The binder covered a helical face of a ferritin-like domain-containing protein from a Chloroflexia bacterium. That surface was rich in charged side chains, with a few small nonpolar residues lying among them.

The target sequence: MPLTTPRELFLHELADAMSAEQQILKMLPELQEEARNSEVREALQEHEAETRQQVENIQEVFRQFGETPETTTCLAMQGIAAEHQALHQEEPPPEILEMANLIGAAKTEHYEMAMYAALVQLAKDLGEDDAAQLLQDNLDQEKAMAVRVETLAREMGQQAIGARA

The starting design, a 77-residue minibinder: MSRNQQIWELFQLKTALNRFDDPEARQLSSDIDDGSEAFMYAEDGDYDAAFAVLEEYYERAKRLLRRLEREQRRRNR

Computed backbone of the complex, before any changes:
């Protein structure tokens, strides 16, 4: 596909975003099973539902453009997934694995915030206000999840330090 | 309700408020973004106070949403 106009760039980046979300959906069930803290597990379950909605929103944006997503692989998300796999191979204790999974989740959420912020701006620049709103809804869910992950990570780290004392 | 769940609900309210073309809703939406970022990066001594700001925004968002929904119903009658 040519990549010569802002519209073509938007559609290219939107397909990349769909790949990222689909990779996240593949990871989330394992992360949920590895969650020892019930609040972490609940947040990941809620986020799985949000991520499915985000895919639906991306599909609706493609429909509004009269397009279908090109086949692509989000390389950034592939790299984050590869880091998770490499960490898993080190066979860390369960509590350390959970902390590491929250670090990986934070990386994921900040990547997605940057991804959706760019998509929102491109949609606005194209005059596609309905598409921009759908992508803003996705961005707001990622902002919320970033704060939730940071909160859980901070609280868990404090518990881990206290337990070792 | 845990901080994690309160953050989730606050952003649900933000999403609902964004459906209204209202200056107060836009300002509160911006305040929620700023306050949540401040909370996320708050130092340990400021952490609880930063969260208290989000709790206040949560209560403001609930009141504003109820008011805007009521006003919309009156205009639609």
């Amino acid at each position: 596909m040519p990549l010569t106009t802002p519209r073509e760039l938007f559609l290219h980046e939107l397909a990349d975003a769909m790949s990222a979300e689909q990779q996240i959906l593949k990871m989330l069930p394992e992360l949920q099973e590895e969650a020892r803290n019930s609040e972490v597990r609940e947040a990941l379950q809620e986020h799985e539902a949000e991520t499915r909605q985000q895919v639906e929103n991306i599909q609706e944006v493609f429909r509004q453009f009269g397009e279908t997503p090109e086949t692509t692989t989000c390389l950034a998300m592939q790299g984050i997934a590869a880091e998770h796999q490499a960490l898993h191979q080190e066979e860390p204790p369960p509590e350390i694995l959970e902390m590491a999974n929250l670090i990986g989740a934070a990386k994921t959420e900040h990547y997605e915030m940057a991804m959706y912020a760019a998509l929102v701006q491109l949609a606005k620049d194209l005059g596609e206000d309905d598409a921009a709103q759908l992508l803003q809804d996705n961005l707001d869910q990622e902002k919320a999840m970033a704060v939730r992950v940071e909160t859980l990570a901070r609280e868990m780290g404090q518990q881990a330090i206290g337990a070792r004392a | 309700m845990s901080r994690n769940q309160q953050i989730w609900e606050l952003f649900q309210l933000k999403t609902a408020l964004n459906r209204f073309d209202d200056p107060e809703a836009r300002q509160l939406s911006s305040d929620i973004d700023d306050g949540s970022e401040a909370f996320m990066y708050a130092e340990d001594g400021d952490y609880d106070a930063a969260f208290a700001v989000l709790e206040e925004y949560y209560e403001r968002a609930k009141r504003l949403l109820r008011r805007l929904e009521r006003e919309q119903r009156r205009r639609n009658r």

Nothing here was measured; every structure and outcome is a prediction.

At the start, the binder's first helix ran from the target's Arg148 toward Asp140, its second covered the target's Val147, and its third met the target's Arg154. Each candidate carried one or two swaps in the binder and was compared with the working design, the best so far.

## Position 47

The first candidate put tryptophan in place of Tyr47, which rested against the target's Arg154. The result was a large predicted loss, and tyrosine stayed. No reliable binding pose emerged, so there were no contacts to explain why.

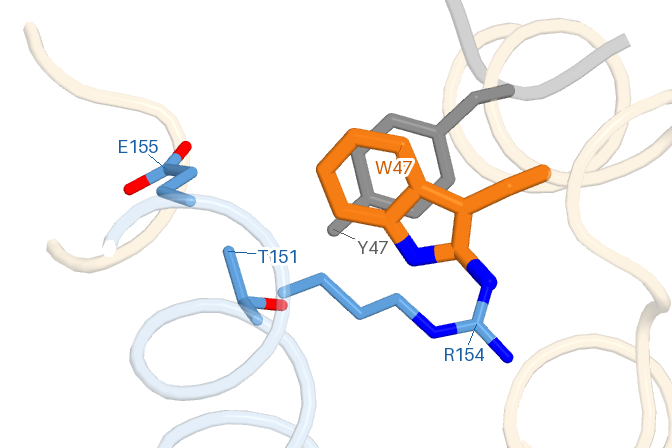
Tryptophan in place of Tyr47 near the target's Thr151, Arg154 and Glu155, with the old side chain gray, the new one orange and target residues blue. These views use one predicted model apiece and draw its polar contacts as dashes; the discussion ignores those that don't recur across predictions.

## Position 43

Next came proline in place of Glu43, a loop residue that only grazed the target's Arg154. This was a better predicted binder and became the working design. Proline made equally little contact. Its ring restricts the backbone, so it may have steadied the loop between the second and third helices.

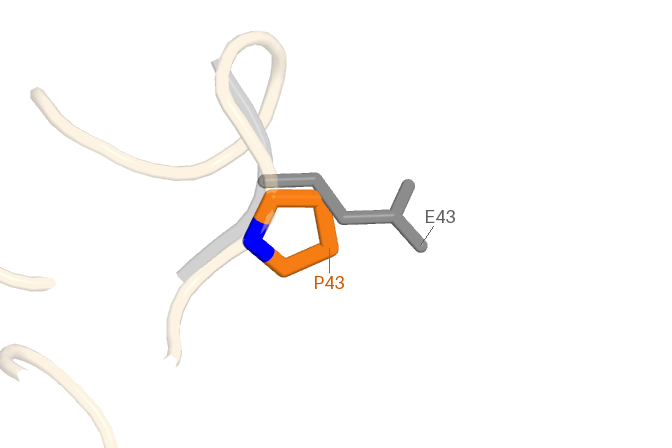
Proline in place of Glu43, with no target residue near enough to draw.

## Position 40

Glutamate went in place of Met40, which nestled among the target's His110, Ala146, Val147 and Glu150. The candidate was expected to be a much weaker binder and was dropped. It had no dependable pose. Plausibly, a charge was costly in this partly nonpolar site, especially beside the target's negative Glu150.

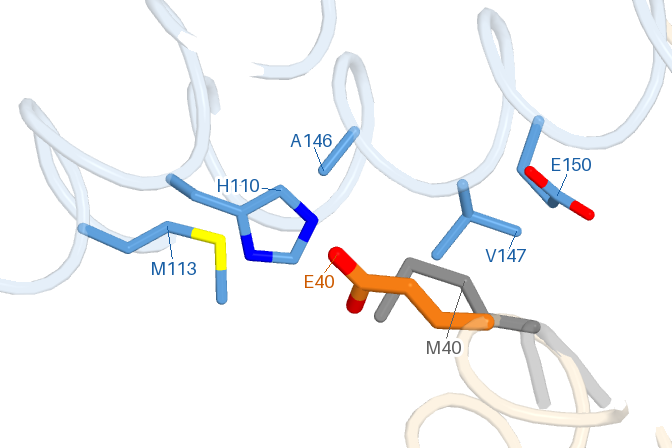
Glutamate in place of Met40, overlaid on the working design's pose beside the target's His110, Met113, Ala146, Val147 and Glu150.

## Position 43 again

This candidate had arginine in place of Pro43, which hardly reached the target's Arg154. A large predicted loss followed, so proline remained. The complex could not be placed with confidence. Arginine may have loosened the loop while also bringing positive charge near the target's Arg154.

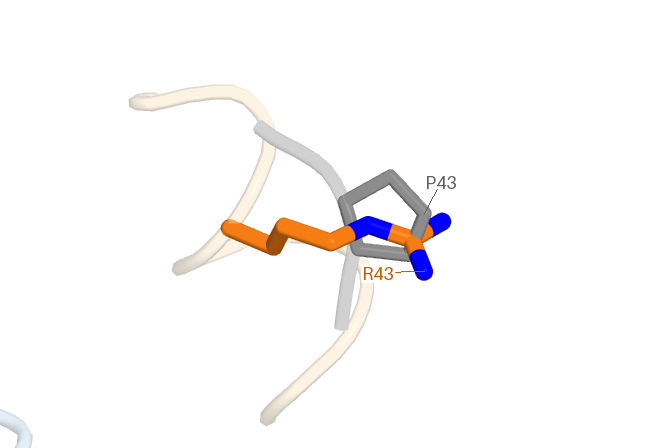
Arginine in place of Pro43, with no target residue within drawing range.

## Positions 3 and 41

Two swaps came together: methionine in place of Arg3, which brushed the target's Thr151 and Glu155, and alanine in place of Tyr41, which brushed its His110 and Arg154. The pair made a far poorer predicted binder and was discarded. Met3 just reached the target's Glu155, and Ala41 had no lasting contact. Such faint contacts hardly explained the loss, and neither swap could be singled out.

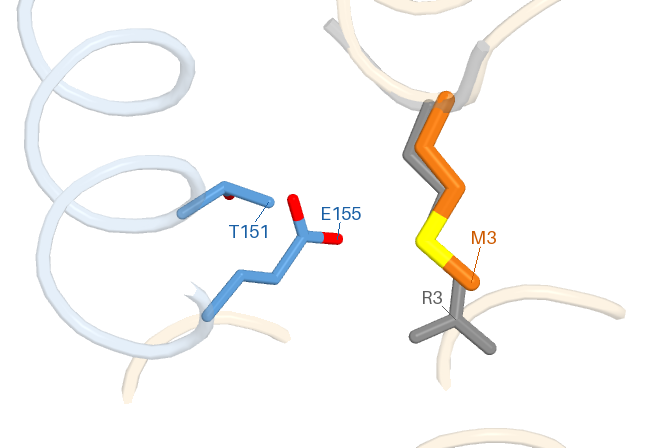
Methionine in place of Arg3, with the target's Thr151 and Glu155.

## Position 47 again

Tryptophan in place of Tyr47, the ring against the target's Arg154, was now tried with Pro43 present. It brought a predicted gain and was carried forward. The larger ring lay across the target's Thr151, Arg154 and Glu155, probably covering more of their nonpolar carbons. Only position 43 distinguished this candidate from the first, so the proline loop may have positioned the third helix to accommodate tryptophan.

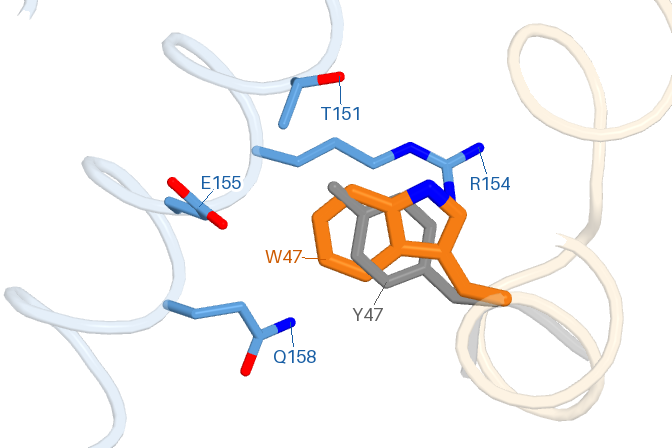
Tryptophan in place of Tyr47, with the target's Thr151, Arg154, Glu155 and Gln158.

## Positions 8 and 60

Lysine went in place of Trp8, which leaned on the target's Glu46 and Arg148 and hydrogen-bonded to its Glu50. With it came glutamate in place of Arg60, which had no steady contact with the target. The candidate was expected to be a stronger binder, and both swaps joined the working design. Lys8 still lay against the target's Glu46 and Arg148, trading the hydrogen bond for a salt bridge to Glu46. Glu60 stayed off the interface. Either swap could have been responsible.

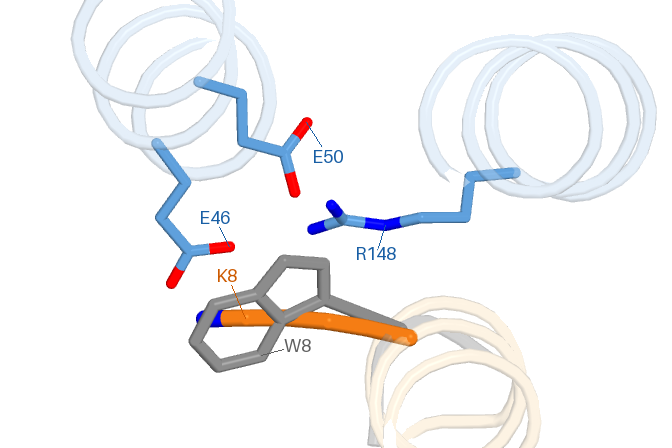
Lysine in place of Trp8, with the target's Glu46, Glu50 and Arg148.

## Positions 18 and 44

Leucine in place of Asn18, a hydrogen-bond partner of the target's Asp140, was paired with serine in place of Asp44, which formed a salt bridge with the target's Arg154. This was a poorer predicted binder, and neither swap was kept. Both new residues only skimmed those partners, and the binder's Phe11 lost its contact with Asp140 too. Removing two well-matched polar interactions was the likely cost, though their shares were unknown.

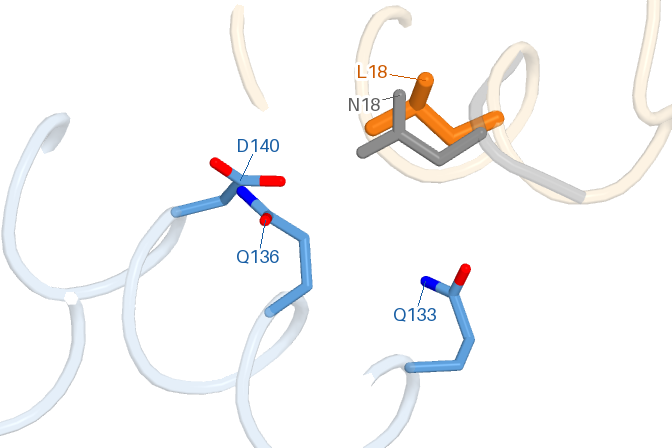
Leucine in place of Asn18, with the target's Gln133, Gln136 and Asp140.

## Position 2

Lysine was tried in place of Ser2, which hydrogen-bonded to the target's Glu39. Predicted binding was essentially unchanged, and serine stayed. Lysine lay along that glutamate and formed a salt bridge with it. At an exposed chain end, water may compete well enough that such a pair adds little.

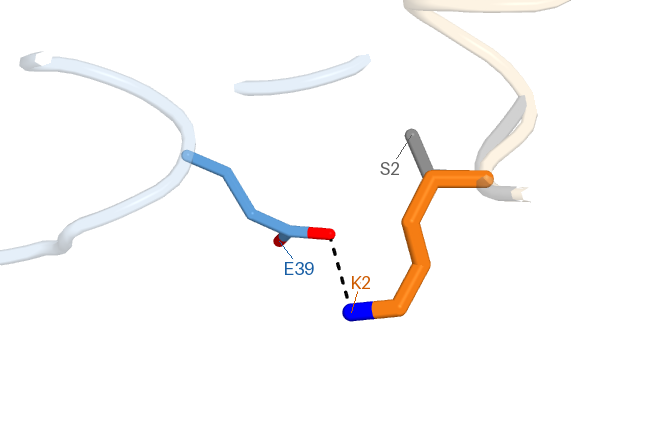
Lysine in place of Ser2, with the target's Glu39.

## Position 5

Another candidate carried lysine in place of Gln5, a hydrogen-bond partner of the target's Glu46. There was no real predicted gain or loss, so glutamine remained. Lysine paired with the target's Glu42 instead, apparently exchanging one modest surface interaction for another.

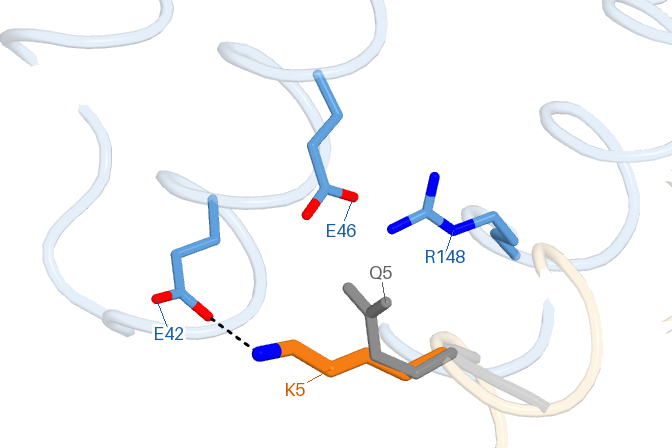
Lysine in place of Gln5, with the target's Glu42, Glu46 and Arg148.

## Position 8

Leucine then went in place of Lys8, which touched the target's Arg148 and formed the salt bridge with its Glu46. The candidate was expected to bind about as well, and lysine was retained. Leucine kept only the Arg148 contact. The salt bridge therefore seemed dispensable, and an unlikely sole explanation for the earlier predicted gain.

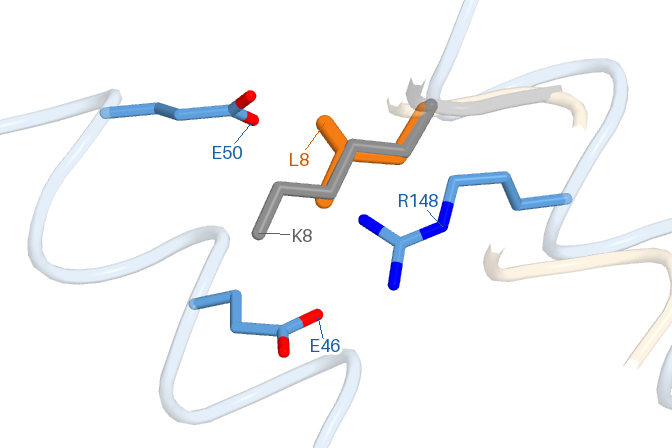
Leucine in place of Lys8, with the target's Glu46, Glu50 and Arg148.

## Position 5 again

Glutamate in place of Gln5 revisited the hydrogen bond to the target's Glu46. The prediction scarcely moved, and the working design stood. The new negative charge sat near the target's Glu39 and Glu42 without evident penalty. Since neutral, positive and negative side chains fared alike, this position was probably well exposed to water.

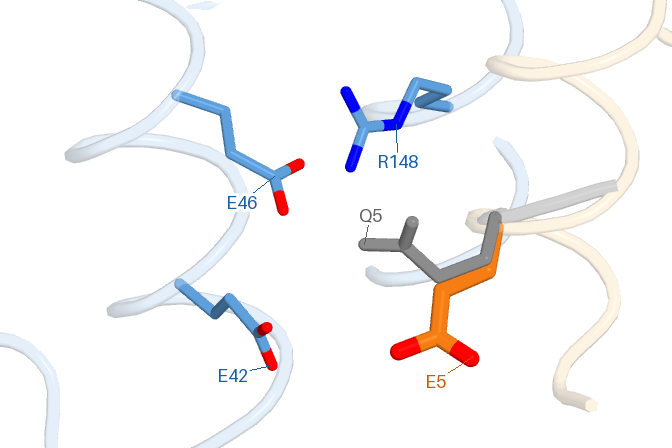
Glutamate in place of Gln5, with the target's Glu42, Glu46 and Arg148.

## Position 39

Tyrosine went in place of Phe39, whose ring sat against the target's Val147. It proved a comparable predicted binder and was not adopted. The ring kept that contact, its hydroxyl hydrogen-bonded to the target's Thr151, and the binder's Arg3 settled against the same threonine. The new bond may merely have repaid the cost of taking the hydroxyl out of water.

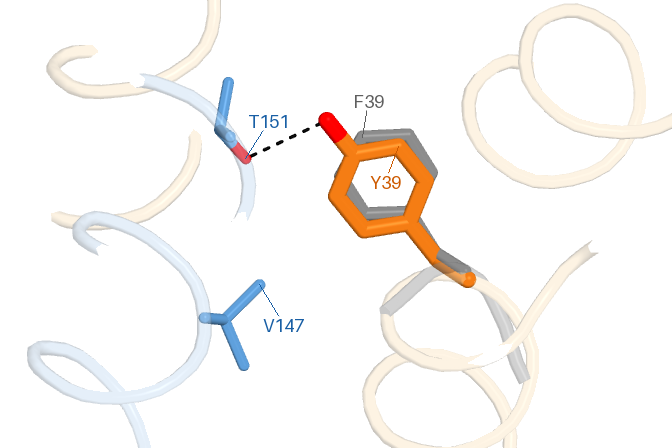
Tyrosine in place of Phe39, with the target's Val147 and Thr151.

## Position 3

Methionine in place of Arg3, which lightly touched the target's Thr151 and Glu155, was now tested alone. The outcome was a predicted loss, and arginine stayed. Methionine actually sat more closely against Thr151, so packing did not explain it. Perhaps arginine's charge helped near the target's Glu155. This swap may also have contributed when paired with Ala41, although that was in an earlier design.

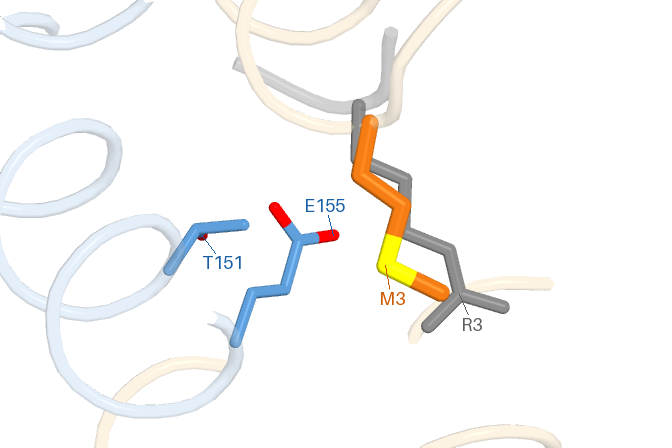
Methionine in place of Arg3, beside the target's Thr151 and Glu155.

## Position 7

Glutamate was put in place of Ile7, which fitted against the target's Val147 and Arg148. This candidate was expected to be a far weaker binder and was set aside. Glutamate kept both contacts and added a hydrogen bond to the target's Thr151, while the binder's Phe11 lost touch with Asp140. Burying a charge beside valine probably cost more than the bond returned.

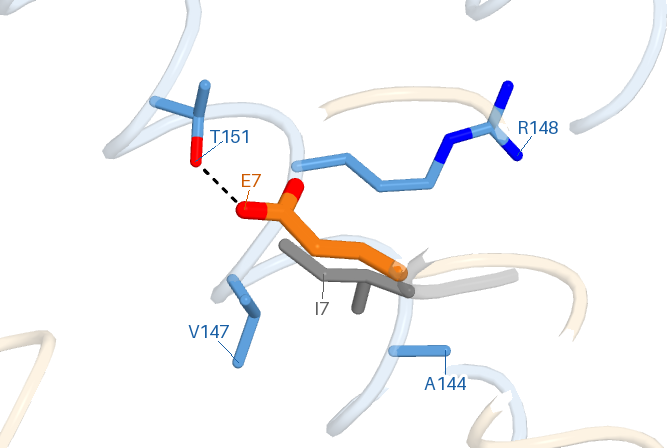
Glutamate in place of Ile7, with the target's Ala144, Val147, Arg148 and Thr151.

## The design and its target

The best design overall carried Lys8, Pro43, Trp47 and Glu60. It was a far better predicted binder than the start, with a confidently modelled interface.

Its sequence: MSRNQQIKELFQLKTALNRFDDPEARQLSSDIDDGSEAFMYAPDGDWDAAFAVLEEYYEEAKRLLRRLEREQRRRNR

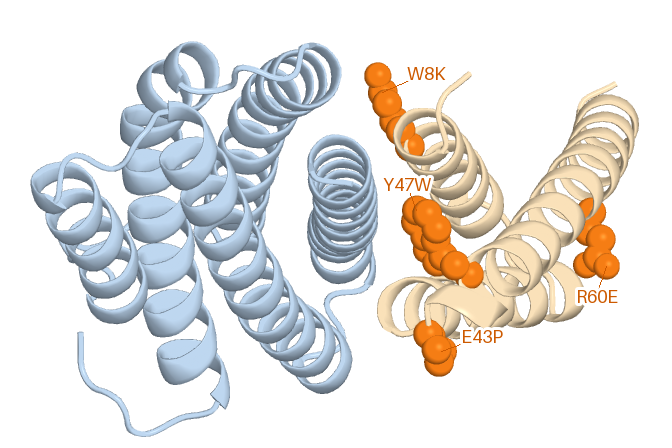
The final complex, with the target pale blue, the binder pale orange and side chains that differ from the start as orange spheres.

The predictions favored a nonpolar center around the target's Val147: isoleucine at binder position 7, methionine at 40 and an aromatic ring at 39. They also favored proline at 43 and, with it, tryptophan at 47 across the target's Arg154.

Around that center, they favored keeping the binder's Arg3 and, judged as a pair, Asn18 and Asp44 opposite the target's Asp140 and Arg154. The binder's Asn4, Phe11, Lys14, Arg19 and Asp33 also made modelled contacts but were never varied. Positions 2, 5 and 8 tolerated different side chains, and extra salt bridges there showed no clear benefit of their own.

The predictions argued most strongly against glutamate at 7 or 40, arginine at 43, Met3 combined with Ala41, and Trp47 without the neighboring loop's proline.